The binder covered a patch of an Actinomycetes carbon-nitrogen hydrolase where helices bearing charged and nonpolar side chains lay beside loops and strand residues.

Target sequence: MTTRVACCQIPLHIGDTTGNLTTATTAIEEAARDGAQIVVLPELASSGYVFADRAELESLAETRDGPAITAWANLAEAFDLTIVAGFPEAAGDKVYNSAAVVDPSGLRGVYRKAHLWDTENRVFDRADDLPLLLDTDHGRLGVMVCYDVEFPEWVRAVALQGADLLCAPVNWPLLPRPVGERPTELVRALAGAGMNRMATAVCDRAGTERGQDWIGGSVIVDADGYPMAIADFGTPGLITADVDLAESRIKQFNDNNDVHGDRRTDLYRRVGLLE

Starting minibinder, 65 residues: MRGISGRKLTKEEKKERRKEFIQETADLIEDILKNSDPNDPEAQALIKQYASSIEIAAEIQAKQE

Predicted structure:
Amino acid sequence: MTTRVACCQIPLHIGDTTGNLTTATTAIEEAARDGAQIVVLPELASSGYVFADRAELESLAETRDGPAITAWANLAEAFDLTIVAGFPEAAGDKVYNSAAVVDPSGLRGVYRKAHLWDTENRVFDRADDLPLLLDTDHGRLGVMVCYDVEFPEWVRAVALQGADLLCAPVNWPLLPRPVGERPTELVRALAGAGMNRMATAVCDRAGTERGQDWIGGSVIVDADGYPMAIADFGTPGLITADVDLAESRIKQFNDNNDVHGDRRTDLYRRVGLLE
Amino acid sequence: MRGISGRKLTKEEKKERRKEFIQETADLIEDILKNSDPNDPEAQALIKQYASSIEIAAEIQAKQE
């Protein structure tokens, strides 16, 4: 039995919250018409990413009952979807780089990015929360944001807690790379899925924002680490795949090896990787 | 787990909420038609988007009936 997973690789425009939500709604409708059941949107999908300063971020941040989550929850209810989407979260005097999960029951949870990237350290507050795990009709979802995925121990923690699908909203900056090479961000997403036997959906964005170009490398990866769908780099569009999420529950590589059971935490502690 | 709100809905509860969504969205279209210039491009875009949302929701409702 498969689950249809979609990533909406949409263009975003800093500060144009109304336009960004309209763009997201159109993409979610396209995914729903295609029969998607789980939809992932980019990191900071309501606001854009390249903030001038903390004051601009604060002016665009929303509480958990704000317009962005309300709009996405309404669509999830109308189309029987689970939606994972990034937004700047206002929480008292703090602002977090967050991802919300909504379904027909409303808001299911919010994950706050644990590992801030570059200039995010100057404008966002760093979260101390553990990874978000949510049980759904389709299986258990884990949620991370962008740079979080670059930490094998964080990805492993989500896999050890039984995630069937890792959903990761991202904004992957376009940087020079050798001719013929895939973006290292994409390579790490494939490796994280395969090393943990955990299906993974990463949703990147498109467009140029205040001079920053984006990879646009959204990908849906099976539990073996093979891409089932990859976006056309830099191009707005929808990618979908029919994923057998039950395969993520099989942690054996073969009859003699189990990627969870074979861990040598005794040795990891001796080298200082664990306490 | 952090941030979980609302209880899991039954299939019948999902169907009822979707019927409510369809009716509420149809009411929004009617309100725009009563209160907006028919040539206003923003009003036209909203109506088109709401109509698309209703169509999709109705298709899902029919499949789950």
């Amino acid at each position: 039995m498969t689950t249809r997973v979609a990533c909406c690789q949409i263009p975003l425009h800093i500060g144009d919250t109304t336009g960004n939500l309209t763009t997201a709604t159109t993409a979610i409708e396209e995914a729903a018409r295609d029969g998607a059941q789980i939809v992932v949107l980019p990191e900071l999908a309501s606001s854009g990413y390249v903030f001038a300063d903390r004051a601009e971020l604060e002016s665009l941040a929303e509480t958990r009952d704000g317009p962005a989550i309300t709009a996405w929850a309404n669509l999830a209810e109308a189309f029987d979807l689970t939606i994972v989407a990034g937004f700047p979260e206002a929480a008292g005097d703090k602002v977090y780089n967050s991802a919300a999960v909504v379904d027909p029951s409303g808001l299911r949870g919010v994950y706050r990015k644990a590992h801030l990237w570059d200039t995010e350290n100057r404008v966002f507050d760093r979260a101390d929360d553990l990874p978000l795990l949510l049980d759904t009709d389709h299986g258990r979802l884990g949620v991370m944001v962008c740079y979080d995925v670059e930490f094998p121990e964080w990805v492993r923690a989500v896999a050890l807690q039984g995630a069937d699908l890792l959903c990761a909203p991202v904004n992957w900056p376009l940087l020079p790379r050798p001719v013929g090479e895939r973006p290292t961000e994409l390579v790490r997403a494939l490796a994280g899925a395969g090393m943990n036997r955990m299906a993974t959906a990463v949703c990147d964005r498109a467009g140029t924002e205040r001079g920053q170009d984006w990879i646009g490398g959204s990908v849906i990866v099976d539990a073996d680490g093979y891409p089932m769908a990859i976006a056309d780099f830099g191009t707005p569009g929808l990618i979908t795949a029919d994923v057998d999420l039950a395969e993520s529950r099989i942690k054996q590589f073969n009859d003699n090896n189990d990627v969870h059971g074979d861990r040598r935490t005794d040795l990891y502690r001796r080298v200082g990787l664990l306490e | 787990m952090r941030g979980i709100s609302g209880r899991k809905l039954t299939k019948e509860e999902k169907k009822e909420r979707r019927k409510e969504f369809i009716q509420e969205t149809a009411d929004l279209i009617e309100d725009i038609l009563k209160n907006s210039d028919p040539n206003d491009p923003e009003a036209q875009a909203l109506i088109k988007q709401y109509a698309s949302s209703i169509e999709i929701a109705a298709e899902i409702q029919a499949k789950q009936e």

No affinity was measured; the structures and outcomes were all computed predictions.

Initially, the binder's N-terminal loop ran along target Pro104, Ser105, Leu107 and Asp137. Its first helix lay against target Glu77, Ala78 and Asp80, and its second met target Thr25, Glu29, Arg33 and Phe79. Each step modified the best design so far, the incumbent, and was compared with it.

The first step was I4N, and predicted binding improved. In the binder's loop, Ile4 had made no stable contact, whereas Asn4 hydrogen-bonded to the backbone of target Leu107. Binder Ser5 exchanged its own bond there for a backbone pairing with target Ser105. The amide may have helped seat the loop, and it was carried forward.

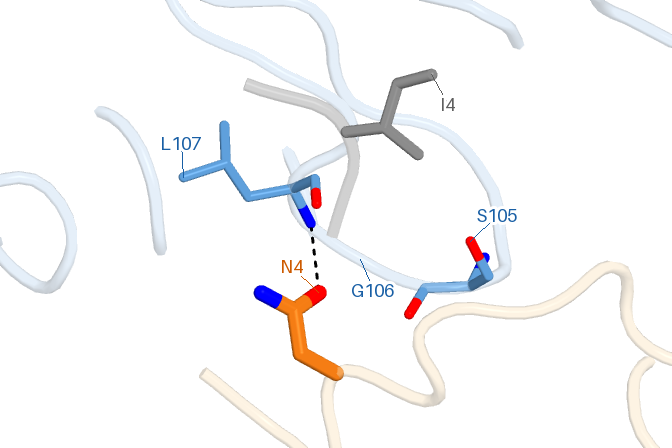
I4N near target Ser105, Gly106 and Leu107, with the old side chain gray, the new one orange and target residues blue. In every panel, a dashed line is a polar contact in that particular model; the text follows the consensus of the predictions, so the two can differ.

The outcome of S53Q was no real change in predicted binding. On the second helix, glutamine kept serine's hydrogen bond to target Glu29 and added packing against Glu29 and Phe79. Lost salt bridges to target Glu77 and Arg33 may have offset this, and the incumbent stayed.

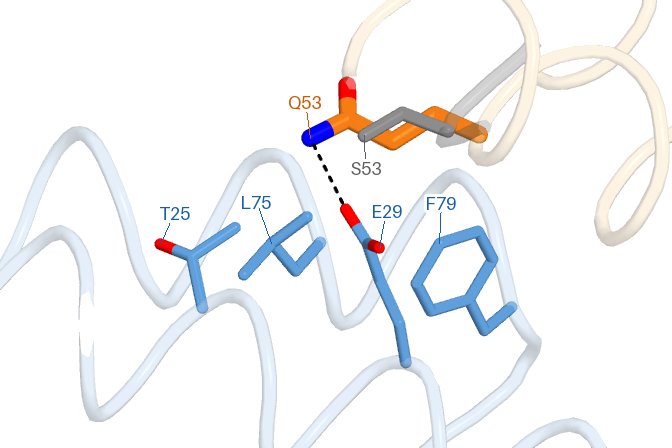
S53Q beside target Thr25, Glu29, Leu75 and Phe79.

With K8I+S53Q, the binder was predicted to grip the target better. Loop position 8 traded a salt bridge with target Asp137 for packing against Thr136, while binder Gln53 touched target Leu75 as well as Glu29 and Phe79. Since S53Q alone had been neutral, the nonpolar Ile8 probably contributed, by itself or together with the glutamine. Both substitutions were kept.

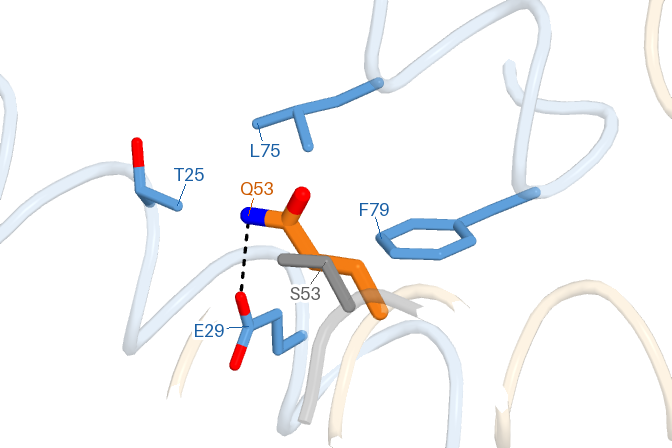
S53Q among target Thr25, Glu29, Leu75 and Phe79.

For A51Q, the computed change in binding was negligible. Neither side chain at this second-helix position made a lasting target contact, which plausibly explained the indifference. Binder Ala51 was retained.

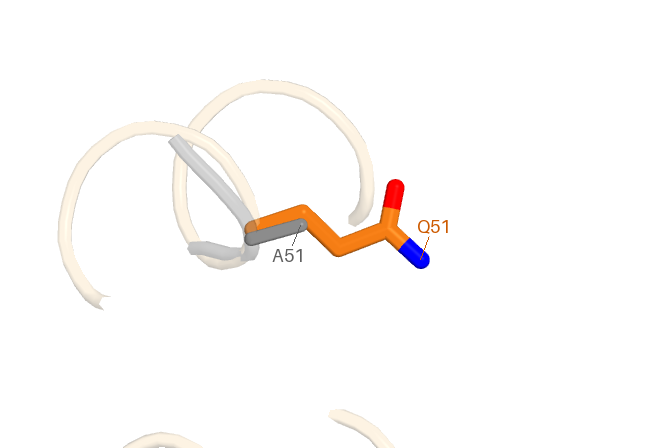
A51Q, with no target residue near enough to be drawn.

Next came N4V+G6D+F21Y, and predicted binding worsened. Binder Val4 rested against target Leu107 and Arg108 but lost asparagine's hydrogen bond. Binder Asp6 found no stable partner, and Tyr21 covered target Asn74 and Ala78 as phenylalanine had. The missing amide was one possible cause, but no substitution was isolated and none was kept.

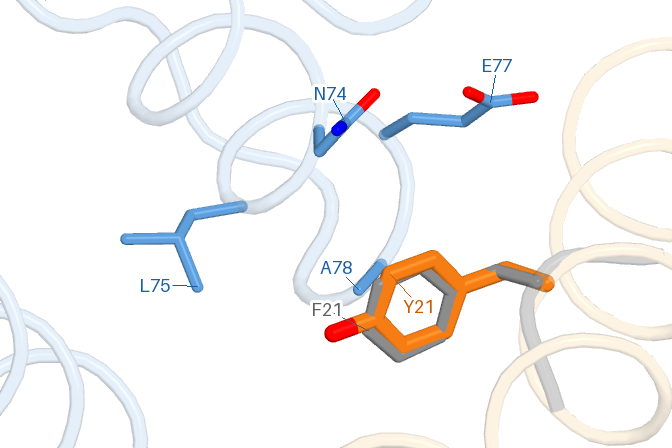
F21Y beside target Asn74, Leu75, Glu77 and Ala78.

The outcome of R18W was a large loss of predicted binding. Arg18, on the binder's first helix, had lain against target Ala78 and hydrogen-bonded to its backbone. The variant could not be placed reliably and was discarded. A rigid indole presumably could not reproduce the reach and bonding geometry of arginine.

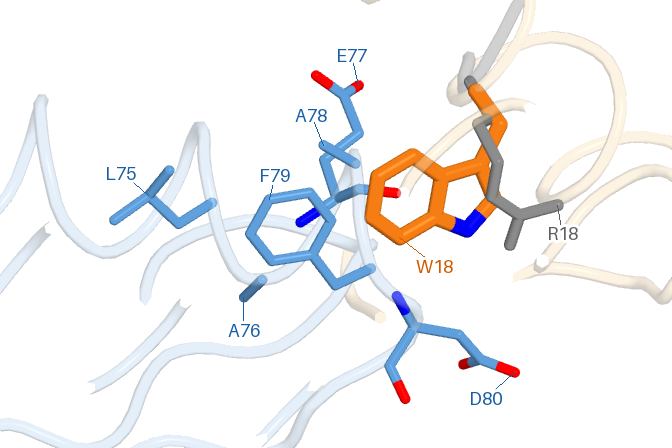
R18W laid onto the earlier pose, near target Glu77, Ala78, Phe79 and Asp80.

With R2I+R7K, the modelled grip was worse, and the incumbent stood. Binder Ile2 settled against target Leu133, giving up arginine's salt bridge to target Glu77, while Lys7 of the binder preserved a backbone hydrogen bond to target Ser105. The lost charge pair seemed the likelier cause, although the substitutions were not separated.

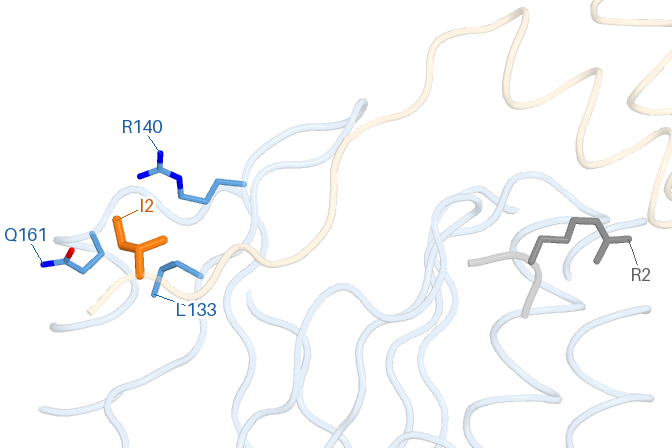
R2I, with the old binder laid onto the new pose, near target Leu133, Arg140 and Gln161.

For R2N+Q53Y+I56R, the computed change in binding was a steep decrease, and the set was dropped without a dependable pose. It removed the binder's Arg2 charge and replaced Gln53 and Ile56, which had both packed against target Glu29 and Phe79. Larger side chains may have crowded this patch, and binder Arg56 may have repelled target Arg33.

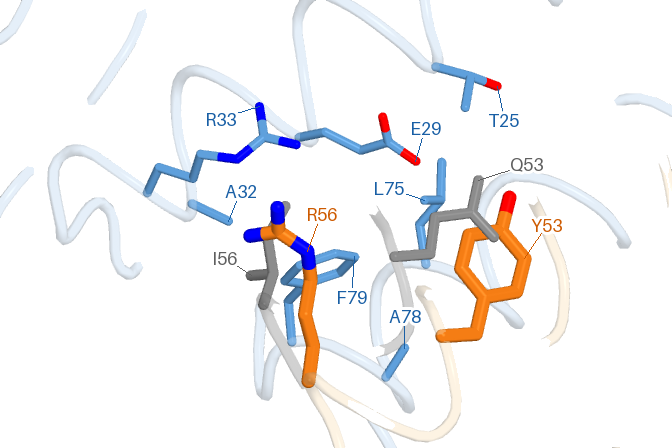
Q53Y+I56R near target Glu29, Ala32, Arg33, Leu75 and Phe79.

The following step was M1L+Q53N+A57I, and predicted binding worsened sharply. In the incumbent, binder Met1 had touched target Ala73 and Gly106, and binder Ala57 had sat against target Ala78. A shorter amide at 53 might have fallen short of target Glu29, and a branched residue at 57 might not have fitted, but the rejected variant gave no trustworthy pose to show either.

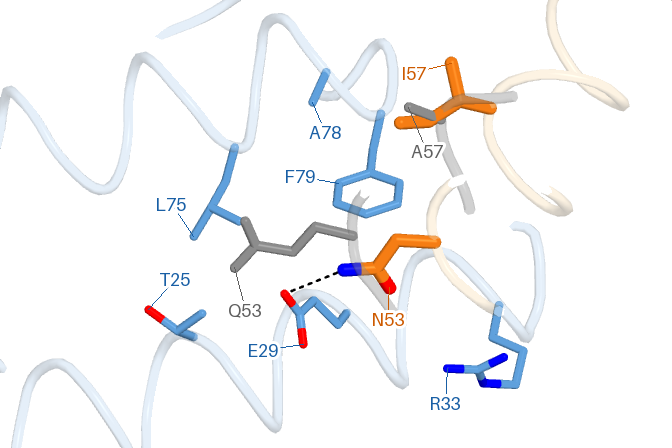
Q53N+A57I near target Glu29, Leu75, Ala78 and Phe79.

The outcome of S52P was a large predicted loss of binding, with no credible placement on the target. Binder Ser52 had hydrogen-bonded to target Glu29 and Arg33. Proline lacks both the hydroxyl and a backbone amide hydrogen, so it probably distorted the second helix besides removing those bonds. It was not adopted.

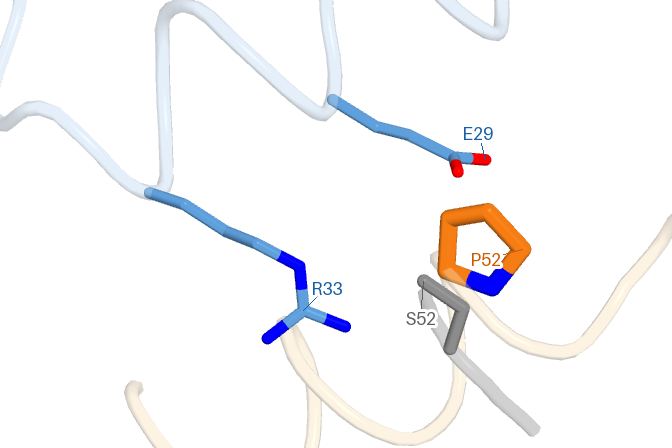
S52P laid onto the earlier pose, beside target Glu29 and Arg33.

With R18M+I60W, the binder was predicted to grip far worse, and the pair was set aside. Methionine could not donate binder Arg18's hydrogen bond to target Ala78, and tryptophan was perhaps too bulky where binder Ile60 had met target Phe79. The pose was uncertain, although the result agreed with the earlier cost of replacing the arginine.

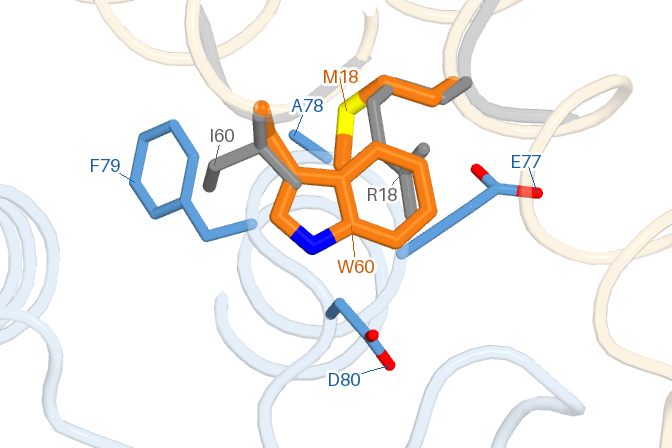
R18M+I60W laid onto the earlier pose, near target Glu77, Ala78, Phe79 and Asp80.

For Q53N+A57I, the computed change in binding was a large decrease, again without a reliable pose, and the incumbent remained. M1L was therefore not needed for the loss seen with this pair before. The surface around target Ala78 and Phe79 apparently tolerated the shorter amide, the larger aliphatic group or their combination poorly.

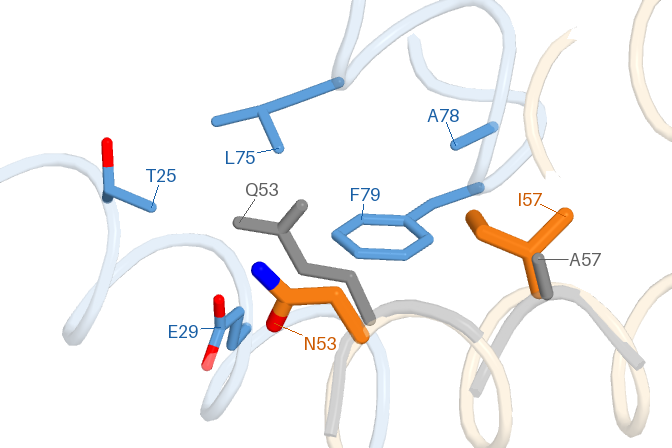
Q53N+A57I laid onto the earlier pose, near target Glu29, Leu75, Ala78 and Phe79.

Then came R17P+Q64A, and predicted binding worsened. Binder Pro17 still touched target Glu77 but lost the hydrogen bond to the target Pro104 backbone, and binder Ala64 lost glutamine's bond to target Asp80. Binder Arg18 also released the target Ala78 backbone, perhaps because proline disturbed the first helix. Neither substitution was kept.

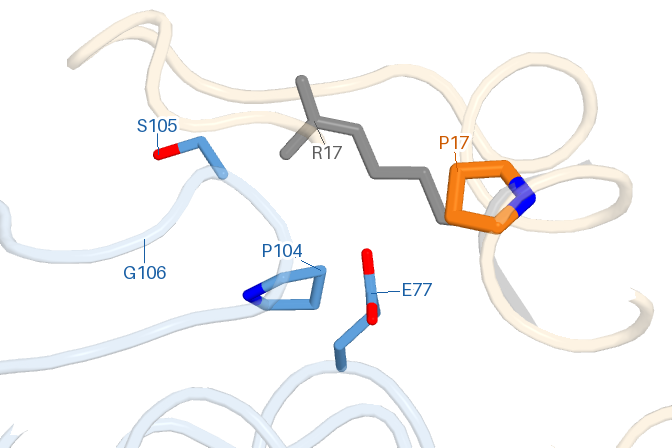
R17P beside target Glu77, Pro104, Ser105 and Gly106.

The outcome of N4V+I8E was a loss of predicted binding, leaving the incumbent in place. Binder Val4 paired its backbone with target Arg108 instead of bonding to Leu107. Binder Glu8 left target Thr136 for Arg108 and brought a negative charge near target Asp137. Repulsion there may have contributed, as may the loss of binder Lys14's salt bridge with target Asp80.

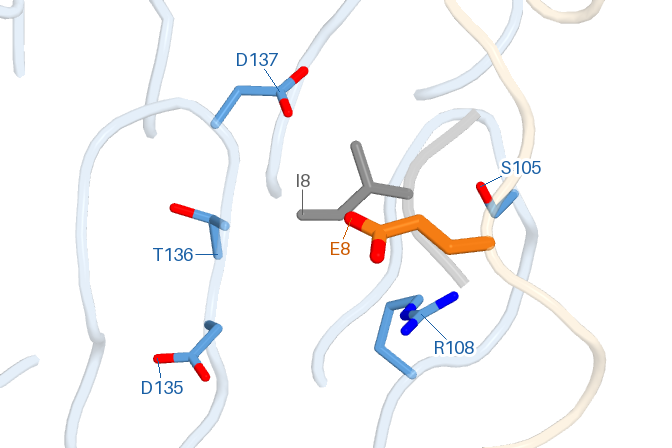
I8E near target Arg108, Asp135, Thr136 and Asp137.

With I8R+L9E+R17S, the modelled grip was far worse, and the set was rejected. The contacts explained little of so large a drop: binder Arg8 gained a salt bridge with target Asp137, and binder Glu9 still lay on target Pro104 and Ser105. Placing a carboxylate in leucine's packing site may have been costly, and binder Ser17, though bonded to target Glu77, no longer reached the target Pro104 backbone.

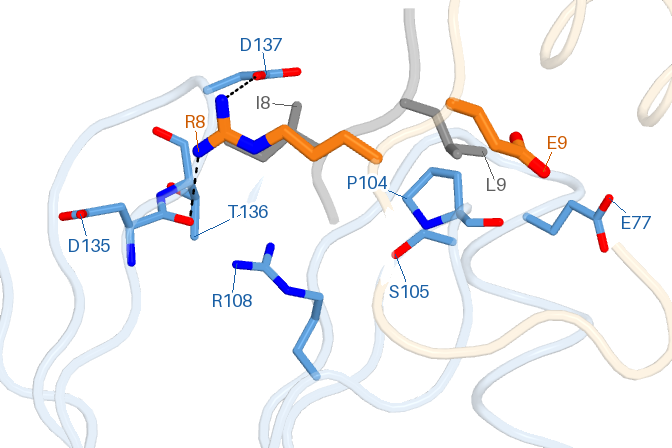
I8R+L9E near target Pro104, Ser105, Thr136 and Asp137.

For K14Y+R17H, the computed change in binding was a steep decrease, and the variant, lacking a convincing pose, was dropped. Binder Lys14 had bridged target Asp80 and Asp137, while binder Arg17 had spanned target Glu77 and Pro104. Largely uncharged rings probably suited this acidic region less well than long, flexible cations.

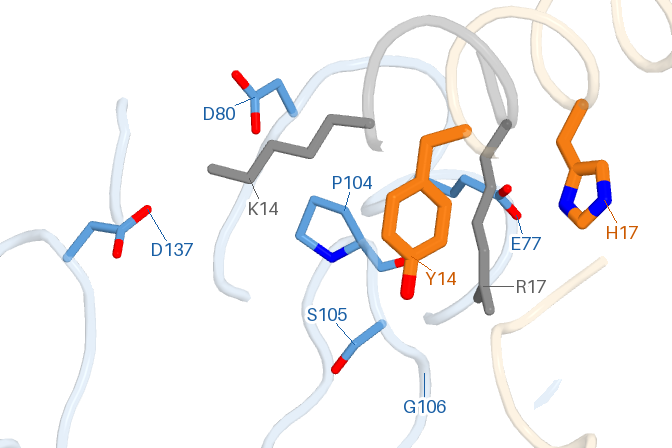
K14Y+R17H near target Glu77, Asp80, Pro104 and Asp137.

The next step was Q53M+I56V, and predicted binding worsened. Binder Met53 kept the packing on target Leu75 and Phe79 but bonded to Glu29 only through backbone. The smaller binder Val56 lost contact with target Glu29, and binder Ser52 lost its bond to target Arg33. Poorer engagement of these charged residues was a plausible cause, and the incumbent stayed.

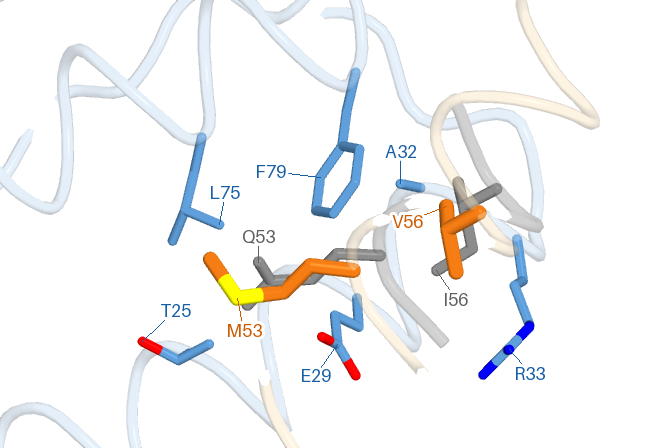
Q53M+I56V near target Glu29, Arg33, Leu75 and Phe79.

The outcome of G3K+S5V+S52T was a gain in predicted binding, and all were carried forward. Binder Lys3, like glycine, only grazed target Ser105, with which binder Val5 kept the backbone pairing. Binder Thr52 merely brushed target Glu29, giving up serine's hydrogen bonds, while binder Gln49 gained packing on target Thr25. These contacts did not clearly explain the improvement.

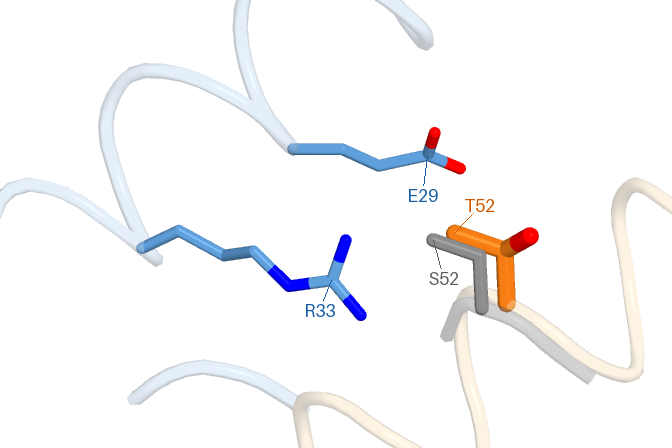
S52T beside target Glu29 and Arg33.

This last incumbent, carrying G3K+I4N+S5V+K8I+S52T+S53Q, was the best design overall and was predicted to bind far better than the start, in a confidently modelled complex.

Final sequence: MRKNVGRILTKEEKKERRKEFIQETADLIEDILKNSDPNDPEAQALIKQYATQIEIAAEIQAKQE

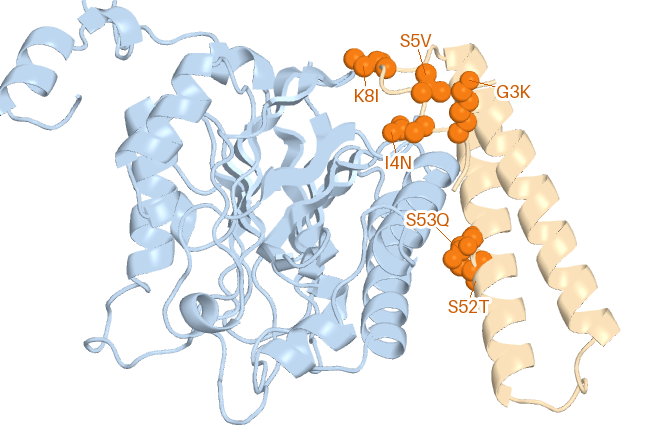
The final complex, with the target pale blue, the binder pale orange and side chains differing from the start as orange spheres.

Taken together, the predictions favored a binder loop with Arg2 paired to target Glu77, an amide at position 4 for the target Leu107 backbone, and aliphatic residues at 8 and 9 against target Thr136 and Pro104. On the first helix they favored long cations at 14, 17 and 18, serving the target's acidic side chains and exposed backbone. On the second they favored binder Gln53, Ile56, a small Ala57 and Ile60 over target Glu29, Ala78 and Phe79, combining packing with a polar contact, while position 52 accepted serine or threonine. They disfavored proline in the helices, acidic residues at 8 or 9, and aromatic replacements for the cations or the second helix's packing residues. Most of these preferences were inferred from substitutions made together, so they applied more securely to each patch than to any single position.